The target is bacterial S-ribosylhomocysteine lyase: MERIASFTVDHTVLEPGLYLSRRDGNVVTFDLRFKKPNTGDLLSNSQMHSVEHLIATLLRNSQSRDAVVYFGPMGCQTGFYFLFDGDKLTNSQAIALLQAVFARAAEYDGPMPGCSAAECGNYRNLSVEEGRACCARYRDLIASWTEEMLVYPAK

The starting binder is a nanobody, numbered sequentially along its chain: QGQLVESGGGLVQPGGSLRLSCADAGDTSGVRFMAWYRQAPGKERELVARILSDGSTNYADFVKGRFTISRDNAKSTLYLQMNSLKPEDTAMYYCARFTEDSSGSANLYWGQGTRVTVSA

Every structure and effect described here is predicted, not measured.

The binder's Arg32 hydrogen-bonds to the target's Pro73 backbone, and its Leu108 rests against target Asp24 and Val27. Do R32W and L108W make it less sticky? Yes, less sticky, by prediction. No reliable pose emerges, perhaps because two tryptophans are too bulky here, and the starting design remains the reference.

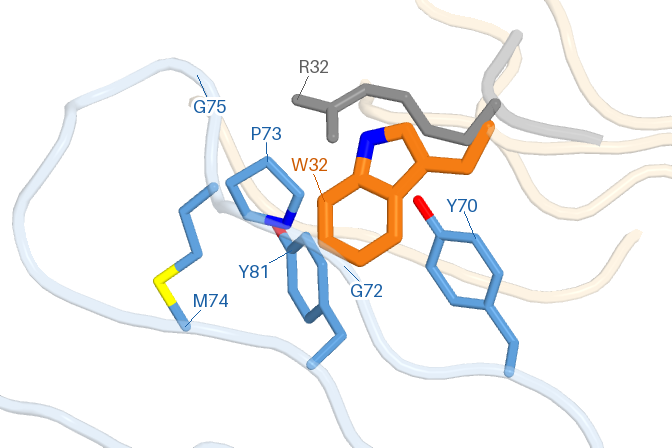
R32W overlaid on the earlier pose, with the old side chain gray, the new one orange, and target residues including Tyr70 and Pro73 blue. Here and below, any dashes link polar atoms that lie close in one sampled model; the text counts only contacts that most of the models share.

In the binder's CDR3 loop, Ser103 grazes target His11, Ala106 meets target Tyr81, and Asn107 hydrogen-bonds to target Arg22. How would you rate S103D, A106L, N107H and L108F together? Harmful, the model suggests. It cannot place this variant with confidence, so no contact explains the loss.

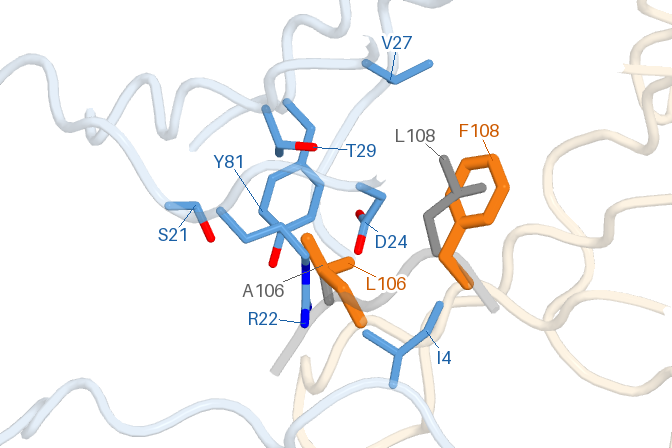
A106L and L108F near target Asp24, Val27 and Tyr81.

Binder Glu100 touches target Met74 and hydrogen-bonds to target Tyr81 and the Gly75 backbone, while binder Asn58 grazes target Arg60. Do R32N, N58Y and E100W leave binding intact? No, they impair predicted binding. The pose becomes uncertain, plausibly because the replacements cannot reproduce the hydrogen bonds of binder Arg32 and Glu100.

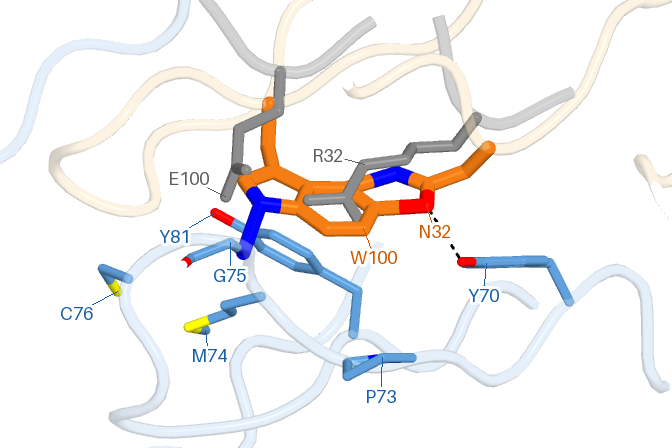
E100W and R32N near target Pro73, Gly75 and Tyr81.

Back at the contacts with target His11, Tyr81 and Arg22, does the S103D, A106F, N107R variant bind more tightly or more loosely than the reference? More loosely, the model predicts, and without a dependable pose. Crowding at binder position 106 is one possible cause.

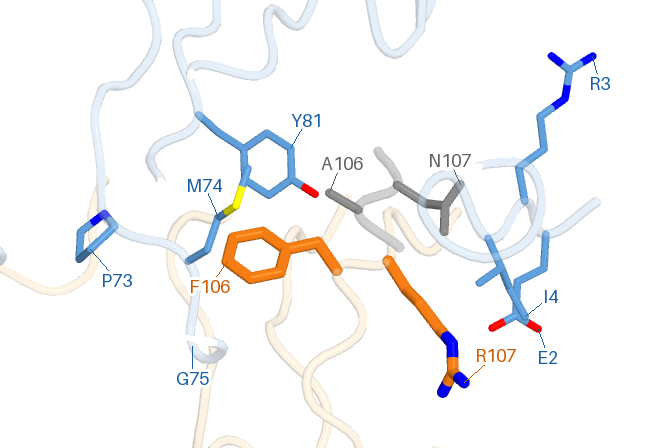
A106F and N107R near target Arg3, Met74 and Tyr81.

Binder Ala106, Asn107 and Leu108 cover target Tyr81, Arg22, Asp24 and Val27. Do A106S, N107R and L108F make the binder less sticky? No, it is predicted to be far stickier, and this variant becomes the reference. Its Ser106 still meets target Tyr81, and its Arg107 lies against target Arg22 despite their like charges. Its Phe108 keeps leucine's partners, reaches target Leu83, and hydrogen-bonds through its backbone to target Asp24. Elsewhere, binder Glu44 gains a salt bridge to target Lys88. Better hydrophobic filling may help, though no substitution is isolated.

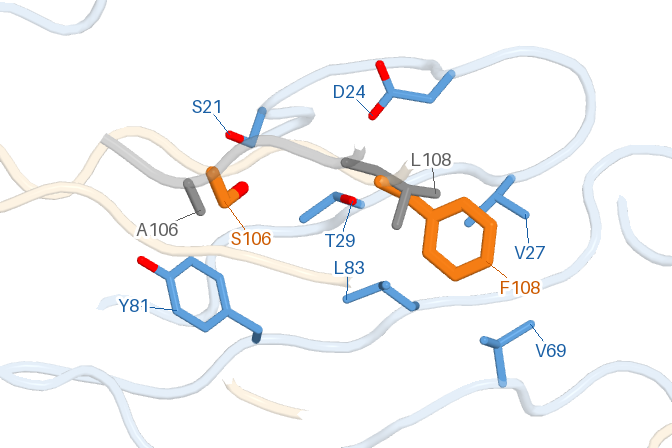
L108F and A106S near target Asp24, Tyr81 and Leu83.

With binder Arg107 beside target Arg22, and binder Phe108 on target Asp24, Val27 and Leu83, how would you rate R107Q with F108W? Very harmful, by prediction. No trustworthy pose remains, so tryptophan's bulk may outweigh any relief from charge repulsion.

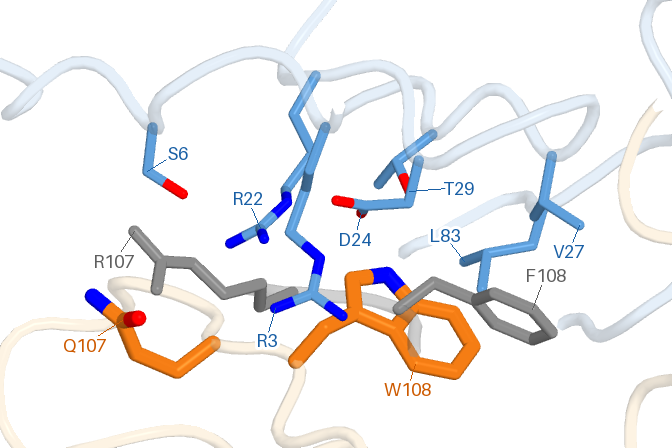
F108W and R107Q near target Arg22, Asp24 and Leu83.

Neither Asn58 nor Tyr109 of the binder holds a steady contact. Do N58Y and Y109N leave binding intact? Yes, and predicted binding improves, so both enter the reference. In a shifted pose, binder Tyr58 lies against target Val68 and Val69 and hydrogen-bonds to the target's Asp66 backbone, work that suits a ring tipped with a hydroxyl. Binder Tyr37 gains a hydrogen bond to the target's Asp24 backbone, and binder Glu44 trades target Lys88 for Arg3. Binder Asn109 finds no lasting partner, making N58Y the likelier contributor.

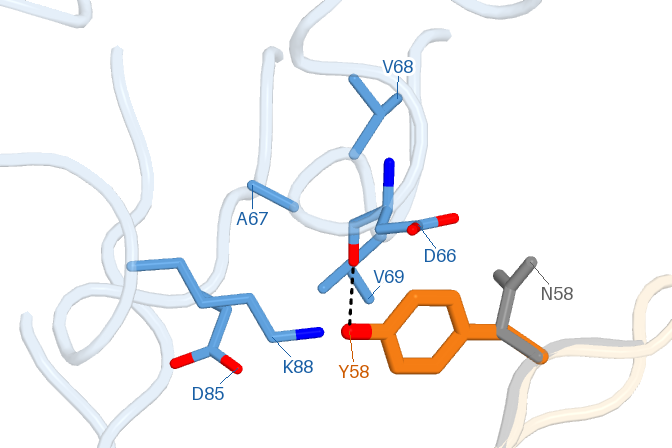
N58Y near target Asp66, Val68 and Val69, with the old binder overlaid on the new pose.

Binder Ser105 skims target Val9, His11 and Tyr81, while binder Phe108 now sits on target Asp24 and Leu83. Do S105W and F108H make the binder less sticky? Yes, far less sticky in the model, with no settled pose. Polar histidine may suit the target's leucine poorly, or tryptophan may not fit.

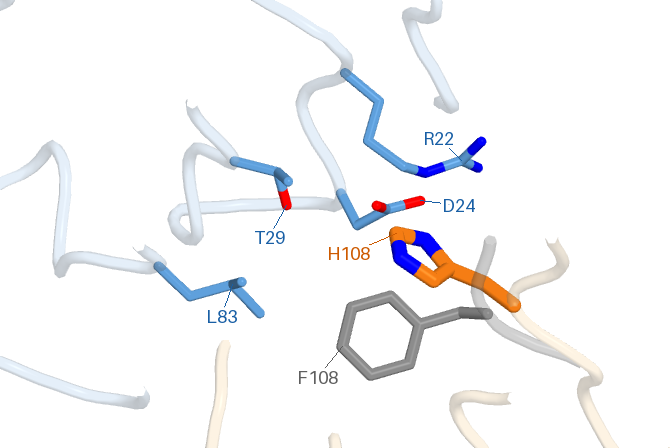
F108H overlaid on the earlier pose, near target Asp24 and Leu83.

Binder Phe33 presses on target Tyr70 and Leu83, and binder Ser106 on target Tyr81. How would you rate F33I with S106Y? Very harmful, the prediction says. The binder's placement becomes unreliable, possibly because isoleucine cannot replace a flat ring on this hydrophobic patch.

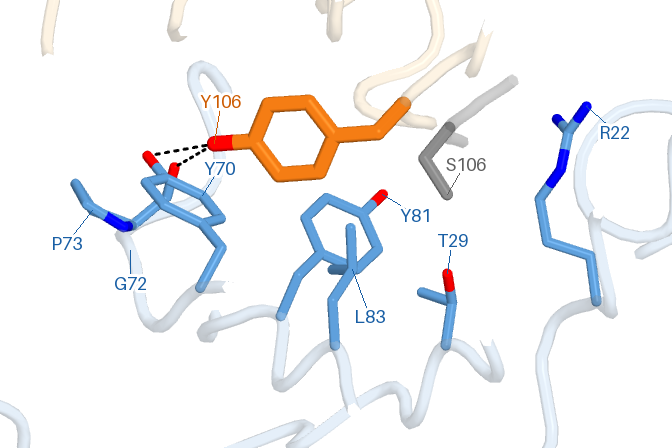
S106Y near target Tyr70, Pro73 and Tyr81.

Binder Tyr58 holds target Asp66, Val68 and Val69, binder Phe108 reaches target Leu83, and binder Asn109 has no steady partner. Does reverting them with Y58N, F108L and N109Y leave binding intact? No, it greatly impairs predicted binding. The pose shifts, binder Asn58 lets go, and binder Leu108 meets target Val27 instead of Leu83. Binder Tyr109 stays unengaged, so the two lost rings probably matter most.

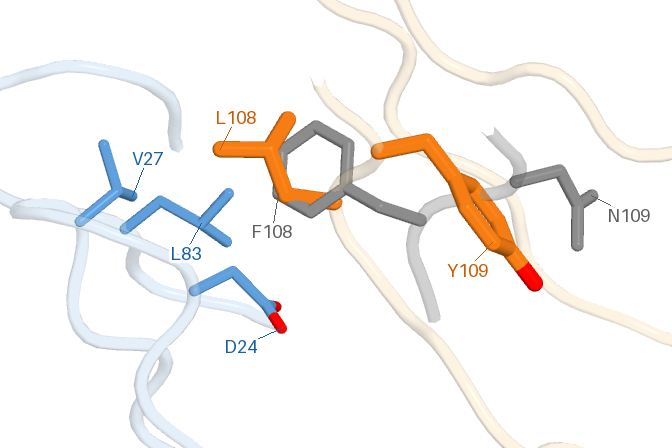
F108L and N109Y, with target Asp24, Val27 and Leu83.

Binder Ser102 has no stable contact, whereas binder Ser106 leans on target Tyr81. Does the S102K, S106Y variant bind more tightly or more loosely? More loosely than the reference, as computed. Its Lys102 finds no partner, while its Tyr106 keeps target Tyr81 and hydrogen-bonds to the target's Pro73 backbone. However, binder Glu100 loses its hydrogen bond to target Tyr81, and binder Arg45 its salt bridge to target Glu2, perhaps a poor trade.

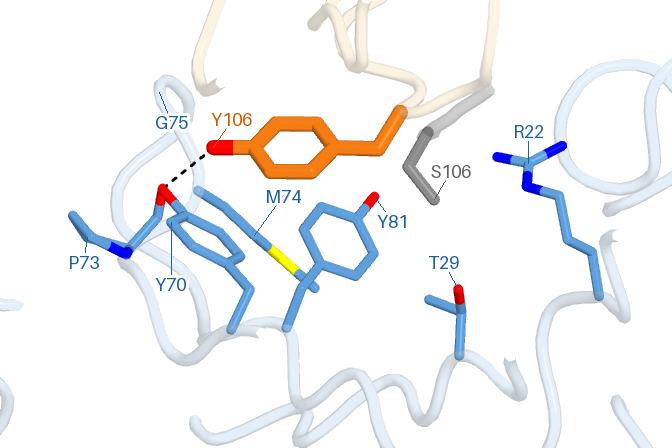
S106Y near target Pro73, Gly75 and Tyr81.

The backbone of binder Ser103 now hydrogen-bonds to target His11, with binder Ser106 still on target Tyr81. Do S103D and S106L make the binder less sticky? Yes, predicted stickiness falls sharply. Binder Asp103 disengages, and although binder Leu106 adds contact with target Arg22, the pose shifts and binder Tyr37 and Leu47 lose hydrogen bonds. Added bulk or charge may displace the loop.

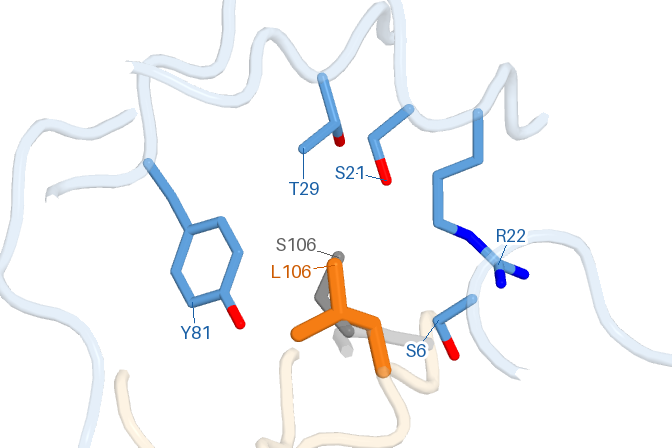
S106L near target Arg22 and Tyr81.

Binder Arg32 and Glu100 hydrogen-bond to the target backbone at Pro73 and Gly75, respectively. How would you rate R32K with E100M? Very harmful in the model, which finds no convincing pose. Lysine keeps the charge but has less reach, and methionine lacks a carboxylate, so both bonds may fail.

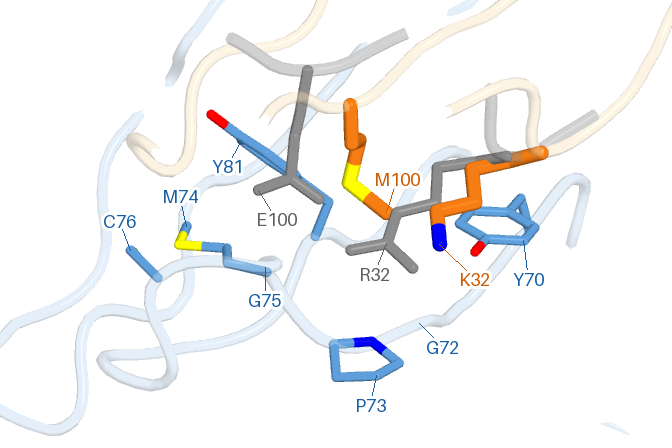
E100M and R32K near target Pro73, Gly75 and Tyr81.

Recall that binder Tyr58 bonds to target Asp66 and binder Phe108 touches target Leu83. Do Y58F and F108L leave binding intact? No, they impair modelled binding. The pose moves, binder Phe58 makes no steady contact, and binder Leu108 again misses target Leu83. The hydroxyl may anchor the tyrosine ring, though F108L clouds that inference.

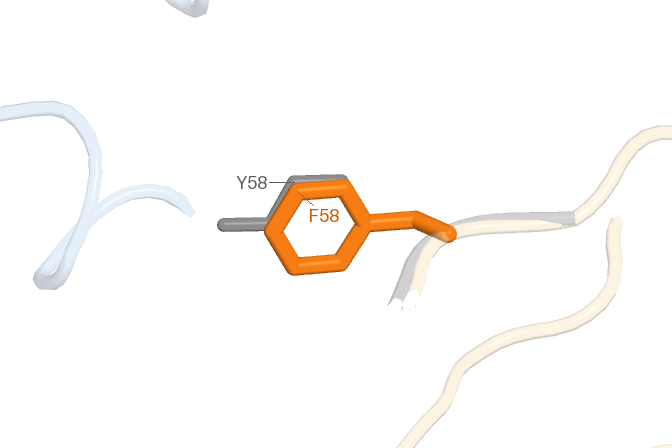
Y58F with the old binder overlaid on the new pose and no target residue close enough to draw.

Binder Met34, Ser102 and Asn109 lack steady contacts, while binder Ser103 bonds to target His11. Does the M34T, S102Y, S103T, N109Y variant bind more tightly or more loosely? More tightly, by prediction, and it becomes the reference. Its Thr103 nestles against target His11, perhaps helped by the added methyl group, and its Tyr102 brushes target Cys76. The other two remain unengaged, so the contacts explain little of the gain.

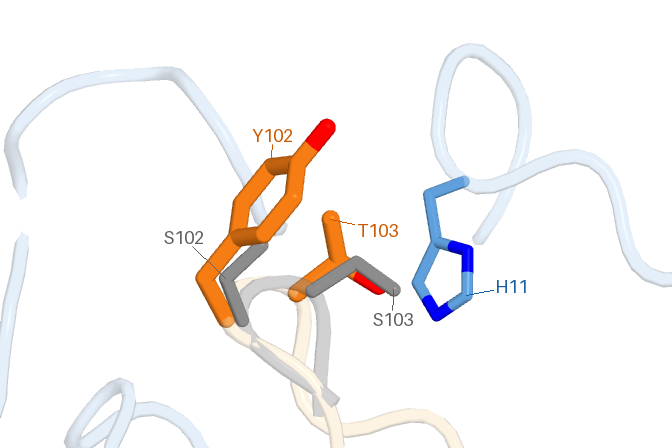
S103T and S102Y, with target His11.

Binder Leu52 rests on target Tyr70 and binder Thr103 on target His11. Binder Ser105 skims target His11 and Tyr81, and binder Arg107 now only grazes target Arg22. Do L52D, T103D, S105W and R107H tighten or loosen binding? They loosen it greatly, the model predicts, leaving no credible pose. Placing a carboxylate against an aromatic ring is one of several possible costs.

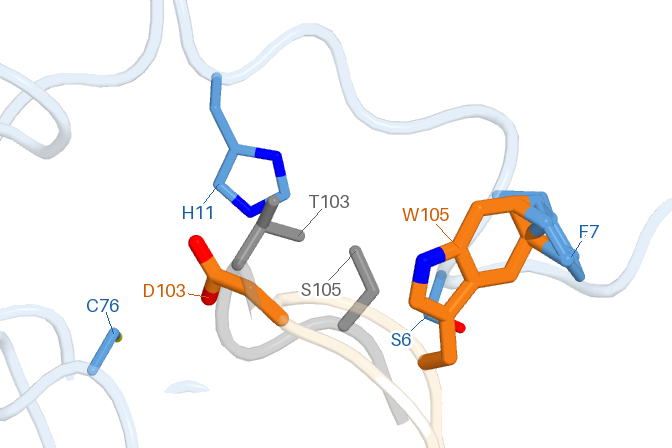
S105W and T103D near target Phe7, His11 and Cys76.

The best design overall, predicted to bind far better than the start, carries M34T, N58Y, S102Y, S103T, A106S, N107R and L108F: QGQLVESGGGLVQPGGSLRLSCADAGDTSGVRFTAWYRQAPGKERELVARILSDGSTYYADFVKGRFTISRDNAKSTLYLQMNSLKPEDTAMYYCARFTEDYTGSSRFYWGQGTRVTVSA

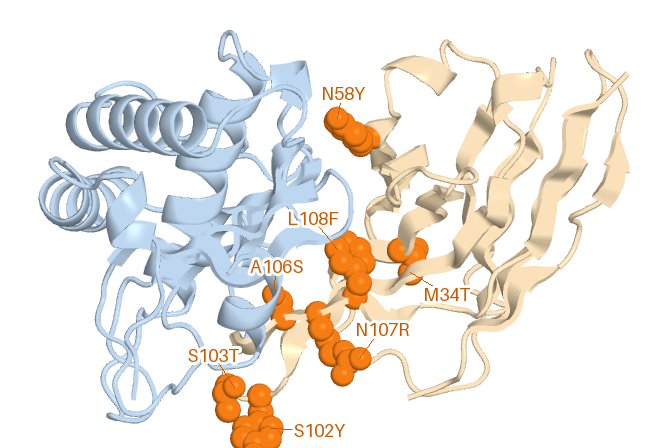
The final complex, with the target pale blue, the binder pale orange, and side chains changed from the start as orange spheres.

What, then, does this target want? The predictions favor covering its strand residues Tyr70, Tyr81 and Leu83 with hydrophobic side chains, here binder Phe33, Leu52 and Phe98. They also favor side chains that hydrogen-bond to its exposed backbone: binder Arg32, Tyr37, Arg50, Tyr58 and Glu100. In CDR3 they prefer phenylalanine at 108, a small residue such as serine at 106, and threonine or serine at 103.

They disfavor variants with aspartate at binder position 103, tryptophan at 105 or 108, bulky residues at 106, or replacements for binder Arg32 and Glu100. Because every substitution comes with others, each of these preferences remains an inference.